# Side-chain replacements in a nanobody against a bacterial polyketide cyclase family protein

The target was a bacterial polyketide cyclase/dehydrase/lipid transport protein: MKYSLKIIIDLPLKDTIDKMDTLENLKKWQDGLISARVISGNFGEQGAKTELKYDFGKRKITMIETILETEMPHHLIAEYRAPGVLNIQKNTFESTEDGKTVWRSENMFKFEGLGMKTLGLLMPGIFKKQSLKYMRDFKSFAESEIA

The starting binder was a nanobody (VHH) of 126 residues: QVQLVESGGGLVQAGGSLRLSCAVSGRTSGIYARGWFRQAPGKEREFVATIRWVSGRTLYADSVKGRFTISRDTAKNMVFLQMNSLKIEDTALYYCAVEYYTDGPTVVSGDSDYYWGQGTQVTVSS

Structure prediction before any mutation:
Amino acid sequence: MKYSLKIIIDLPLKDTIDKMDTLENLKKWQDGLISARVISGNFGEQGAKTELKYDFGKRKITMIETILETEMPHHLIAEYRAPGVLNIQKNTFESTEDGKTVWRSENMFKFEGLGMKTLGLLMPGIFKKQSLKYMRDFKSFAESEIA
Amino acid sequence: QVQLVESGGGLVQAGGSLRLSCAVSGRTSGIYARGWFRQAPGKEREFVATIRWVSGRTLYADSVKGRFTISRDTAKNMVFLQMNSLKIEDTALYYCAVEYYTDGPTVVSGDSDYYWGQGTQVTVSS
Repeated sequence: MKYSLKIIIDLPLKDTIDKMDTLENLKKWQDGLISARVISGNFGEQGAKTELKYDFGKRKITMIETILETEMPHHLIAEYRAPGVLNIQKNTFESTEDGKTVWRSENMFKFEGLGMKTLGLLMPGIFKKQSLKYMRDFKSFAESEIA
Repeated sequence: QVQLVESGGGLVQAGGSLRLSCAVSGRTSGIYARGWFRQAPGKEREFVATIRWVSGRTLYADSVKGRFTISRDTAKNMVFLQMNSLKIEDTALYYCAVEYYTDGPTVVSGDSDYYWGQGTQVTVSS
């Protein structure tokens, strides 16, 4: 399953990256995130692994983020692994003519097990909607003067 | 309403050079990227080169890397493709393309996000 999302953030490129690339900011914009802990390497660097724990009430999810490739400020490729789900996310960032930031996120999902494969086929919009929500929430956080 | 006008195509011998140009009019602001695609008879349209409009970052198809150079003139809203060491396999209709960013677009769908020109023919003879 693949999709691409694009959002414009009303901040200069460097400011946008600085806010996104700060570990302690993750809980400020990612709904449900209760723990973000670097388990290997240094946060944001190629090869780094970060454990992300989410609590959505009825479900608790643990993901491992691995930074596969980075050439900041322009692109970051990360892997997100959870039980039955692998997501490869390619993020690109470009300045607009008027000094804003275009954030493009290209997502590829691989599902394991019949249950997750069936969900991916019947309701692919769930993953896209959740990705878009997080991108919108980051936009709101980043553009806020007071968090 | 965007209008793309390609020029510079023609007949050239193998090993020769051509320079393609493309002007954009009508919608000249909000440009994310400009590029070139090509389509040979009986084949699908394929990517050749792109340039990010503000940053100037470039990307090339492996088949043209080292031989083709994309460049831009942002003041004139022009994009160029310098094609050197042309091969018979480079024979195709070459399309200029533009992609825009705008407030509000939240979903991008592959090649459908490009606006296309009518194309300019490049024919490489032995």

The site lay on the target's strands and an adjoining loop. The nanobody's third binding loop, CDR3, ran along target S4 to I8 and formed backbone hydrogen bonds there, while CDR1 and CDR2 met the acidic stretch from target E94 to E97. Numbering is sequential along each chain and follows no antibody scheme.

All structures and outcomes were computed predictions, and none was checked by experiment. Each design was made from the best sequence so far, called the parent sequence, and every replacement was in the binder.

## The three binding loops

The first design carried Y100R in CDR3, where Y100 made a backbone hydrogen bond to target K6. The modelled interface deteriorated, and the parent sequence was kept. The variant could not be placed reliably, so its contacts offered no explanation for arginine's effect in this background.

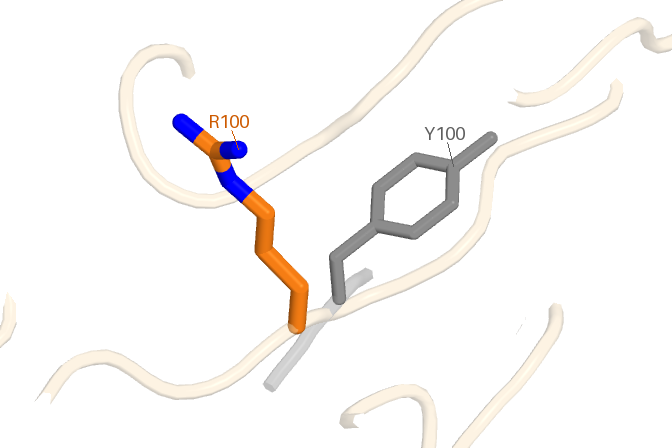
Y100R is shown with the old side chain gray and the new one orange; target residues, blue in the close-ups, are too distant to appear here. Dashes in these pictures mark polar contacts in a single prediction; the text counts only contacts that most of the models share.

V54I added a methylene group to a CDR2 residue that rested against target S95, T96 and E97. This was predicted to weaken binding greatly and was dropped. No dependable pose emerged, but the original fit may have left little room for a larger side chain.

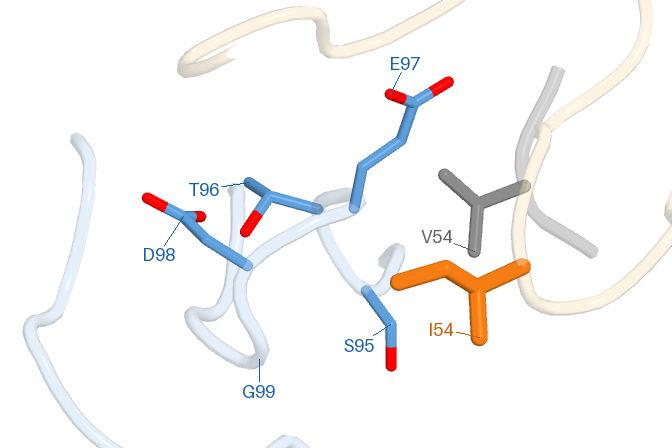
V54I is shown beside target S95, T96, E97, D98 and G99.

In CDR3, T106Y changed a residue whose backbone paired with that of target K6. The replacement was expected to reduce affinity sharply, so threonine stayed. The binding geometry became uncertain. Tyrosine has the same backbone groups, which suggested a problem with its bulk or with losing threonine's preference for an extended chain.

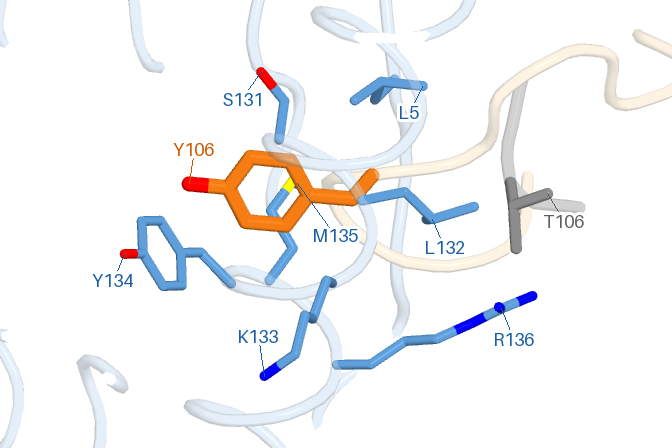
T106Y is laid onto the parent's pose, near target L5 and S131 to R136.

T28V exchanged a hydroxyl for a methyl group in CDR1, where T28 only grazed target E97. The modelled interface deteriorated severely, and the design was discarded. It had no settled pose, and so slight an original contact did not explain the size of the effect.

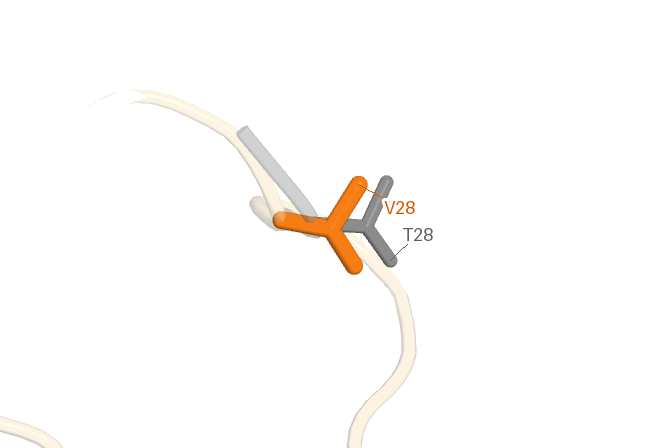
T28V is laid onto the parent's pose, with no target residue near enough to draw.

The next design combined Y100E and T106N, at two positions that hydrogen-bonded to target K6 through their backbones. Weaker binding was predicted, and neither replacement was retained. A glutamate might have seemed a natural partner for lysine, but no reliable complex supported that idea, and the two effects could not be separated.

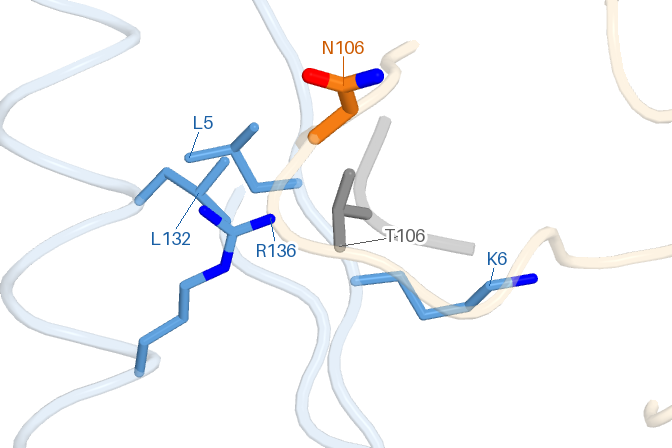
T106N is overlaid on the parent's pose with target L5, K6, L132 and R136.

## CDR1 and CDR2 at the acidic patch

R57S shortened a CDR2 side chain that formed a salt bridge with target E71 and lay against target H74. A large loss of affinity was expected, and the parent sequence stood. The variant's placement was unresolved, though serine plausibly lacked both the charge and the reach for these contacts.

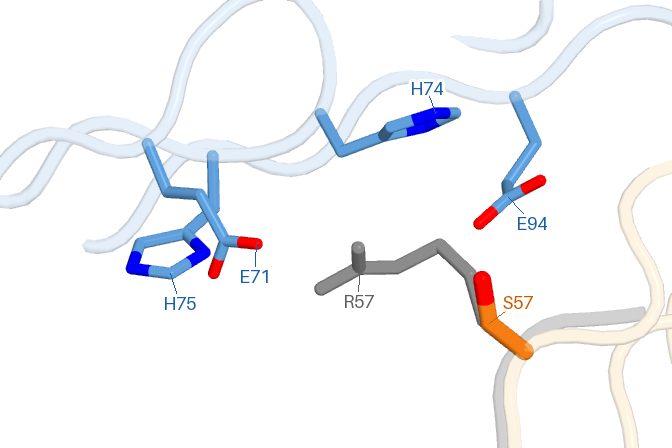
R57S is laid onto the parent's pose among target E71, H74, H75 and E94.

R57K replaced the same partner of target E71 and H74 with another long, positive residue. It too was predicted to weaken binding greatly and was set aside. Again there was no trustworthy pose. Charge alone seemed insufficient, perhaps because arginine's flat guanidinium group offers stacking and hydrogen-bond geometries that lysine cannot match.

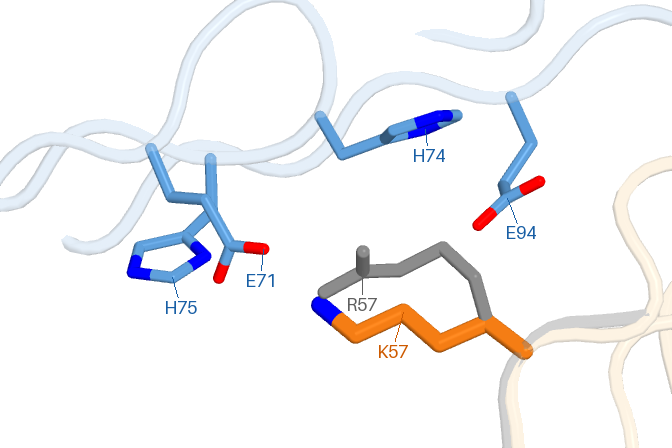
R57K is laid onto the parent's pose among target E71, H74, H75 and E94.

S29G and S55G removed two small side chains: S29 in CDR1 brushed target E97, and S55 in CDR2 hydrogen-bonded to target E94. The modelled interface deteriorated markedly, so both serines remained. No clear binding mode was found. The missing hydrogen bond or the added flexibility of glycine in either loop could have been responsible.

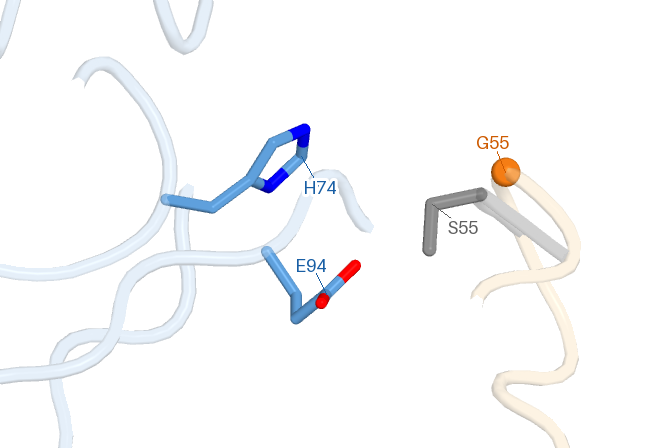
S55G is overlaid on the parent's pose beside target H74 and E94.

I31F and R52F introduced an aromatic ring into each of these loops. I31 had only a marginal contact with target E97, whereas R52 packed against target E94 and formed a salt bridge with it. The modelled interface improved, and this design became the parent sequence.

F31 made a backbone-to-backbone hydrogen bond with target E97, and F52 still lay against target E94 without the salt bridge. Target E97 also gained a salt bridge from binder R34 and packing from binder W53. Binder Y32 shifted from target E94 to T96, while binder G30 lost its bond to target E97 and binder V54 lost contact with target T96. Fuller engagement of E97 probably outweighed these losses, although neither replacement could be credited alone.

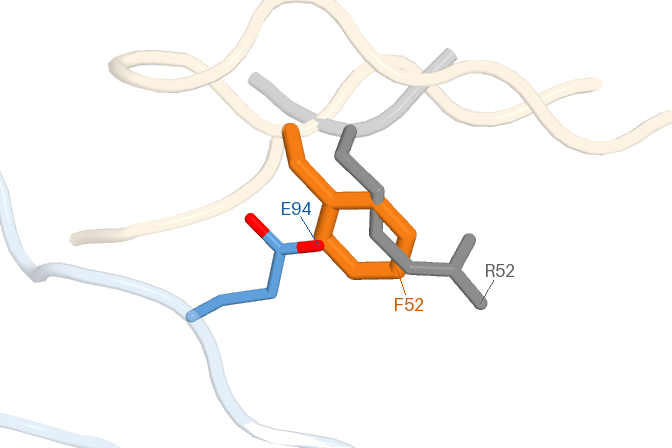
R52F is shown next to target E94.

## The flanks of the site

P105V and D113P altered CDR3. In the new parent sequence, P105 nestled against target I7 and the helix residues L132 and R136, and D113 formed a salt bridge with target K6. Predicted binding was essentially unchanged, and the pair was not adopted. V105 had no persistent contact and P113 scarcely reached target K6, but binder Y32 gained a hydrogen bond to that lysine, which may have offset the losses.

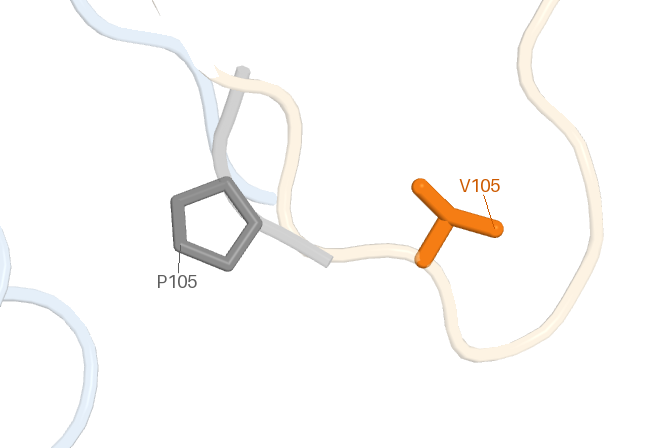
P105V is shown with the parent laid onto the new pose and no target residue close enough to draw.

R57T returned to the CDR2 arginine, which still lay against target H74 but now formed its salt bridge with target E94. The replacement was expected to reduce affinity greatly and was rejected. T57 kept only a glancing contact with target E94. Together with the serine and lysine results, this suggested that the position needed arginine's combination of length, charge and shape.

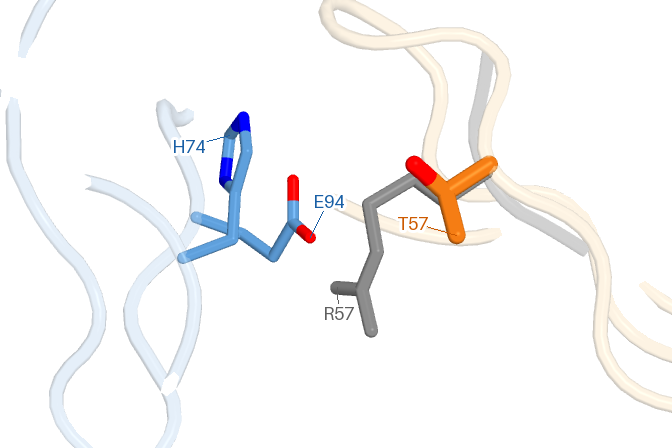
R57T is shown with target H74 and E94.

F31I restored the original isoleucine at the position whose backbone bonded to target E97. It was paired with G104D, at a CDR3 glycine that lightly touched target K6 and I7. The modelled interface deteriorated, so F31 and G104 were kept.

The pose shifted, I31 barely reached target E97, and D104 found no steady partner. Binder R34 and W53 lost their contacts with target E97, while binder G30, Y32 and V54 resumed their earlier ones. This reversal suggested that F31 supported the arrangement around E97, although G104D could also have contributed to the outcome.

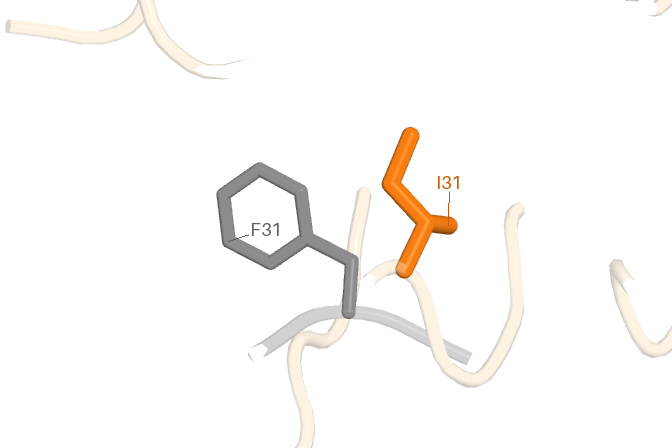
F31I is shown with the parent laid onto the new pose and no target residue within drawing range.

R57D and P105E placed negative charges on both flanks, replacing the arginine at target H74 and E94 and the proline at target I7, L132 and R136. Much weaker binding was predicted, and the parent sequence was retained. The complex could not be modelled with confidence. Repulsion between binder D57 and target E94 was a plausible cause, but the share due to P105E was unknown.

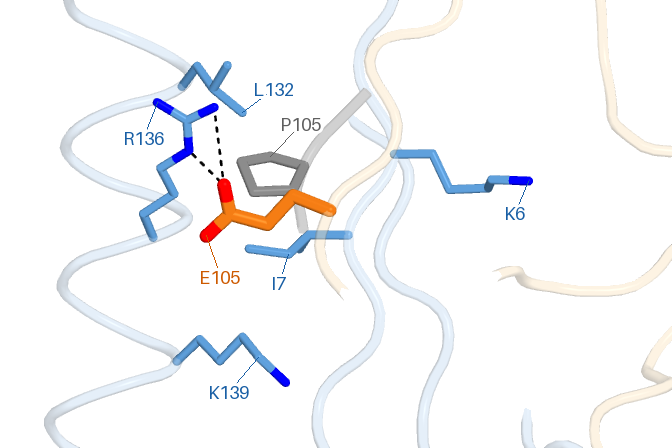
P105E is shown with target K6, I7, L132, R136 and K139.

## CDR3 along the target strand

Y100R was then made in the parent sequence containing F31 and F52, where Y100 only skimmed target K6. This time it was predicted to strengthen binding, and it was carried forward. R100 made a backbone hydrogen bond to target K6, and binder Y32 regained its packing against target E94.

The same replacement had therefore given opposite outcomes in two backgrounds. In the starting sequence the backbone bond already existed, whereas here there was a bond to recover. Arginine probably acted through the conformation of the loop, since no target contact was evident for its side chain.

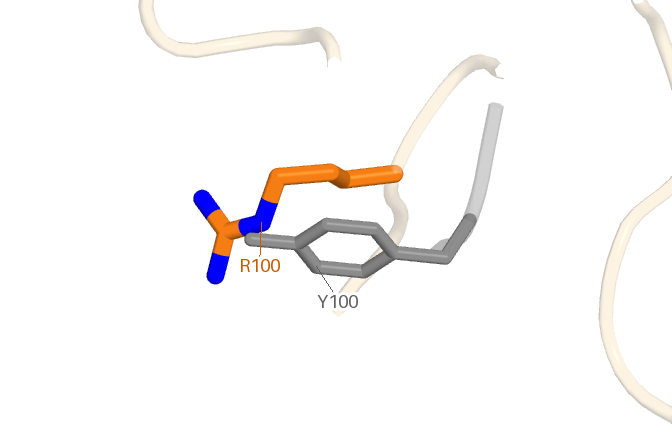
Y100R is shown with no target residue near enough to draw.

Y101V and T102S made two neighbouring CDR3 side chains smaller. In the parent sequence, Y101 packed against target I8, which T102 hardly touched. The pair was expected to enhance affinity, and both replacements were kept.

V101 fitted against target K6, I7, I8 and V102, and the backbone of binder S102 paired with that of target I8. Binder P105 gained contact with target M135, binder V107 reached target L132, and binder G30 formed a backbone hydrogen bond to target D98. The smaller residues may have let CDR3 settle closer to the strand and helix, though their separate contributions were not established.

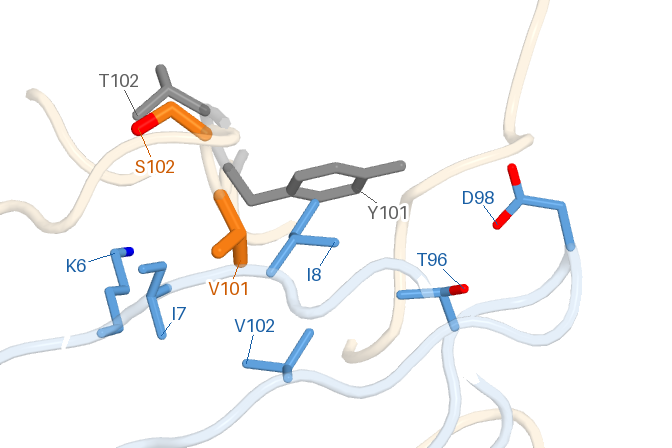
Y101V and T102S are shown with target K6, I7, I8, T96, D98 and V102.

## The whole interface

The best design combined I31F, R52F, Y100R, Y101V and T102S. Its modelled interface was greatly improved over the start and was predicted with confidence.

Its sequence was: QVQLVESGGGLVQAGGSLRLSCAVSGRTSGFYARGWFRQAPGKEREFVATIFWVSGRTLYADSVKGRFTISRDTAKNMVFLQMNSLKIEDTALYYCAVERVSDGPTVVSGDSDYYWGQGTQVTVSS

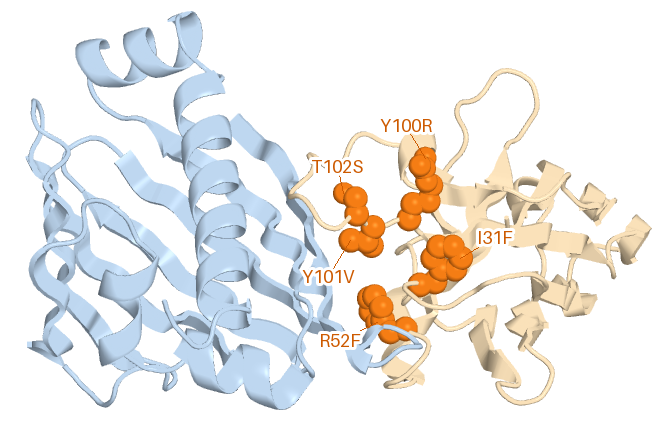
The final complex is shown with the target pale blue, the binder pale orange and the side chains that differ from the start as orange spheres.

Along the target strand, the predictions favored a CDR3 able to pair backbones, with binder V108, T106 and S102 bonded to target S4, K6 and I8, respectively. Compact nonpolar side chains at binder V101, P105 and V107 covered the strand and nearby helix, although P105 could be exchanged along with D113 at little apparent cost. V101 and S102 were favored as a pair, and R100 only once F31 and F52 were present.

At the acidic patch, the predictions favored phenylalanines together at binder positions 31 and 52, with binder T28, F31, R34 and W53 surrounding target E97. They also favored valine at binder position 54 and arginine at 57, beside target H74 and E94. They argued against any tested substitute for binder R57, even lysine, and against added bulk at 54 or 106, valine at 28, and paired glycines at 29 and 55.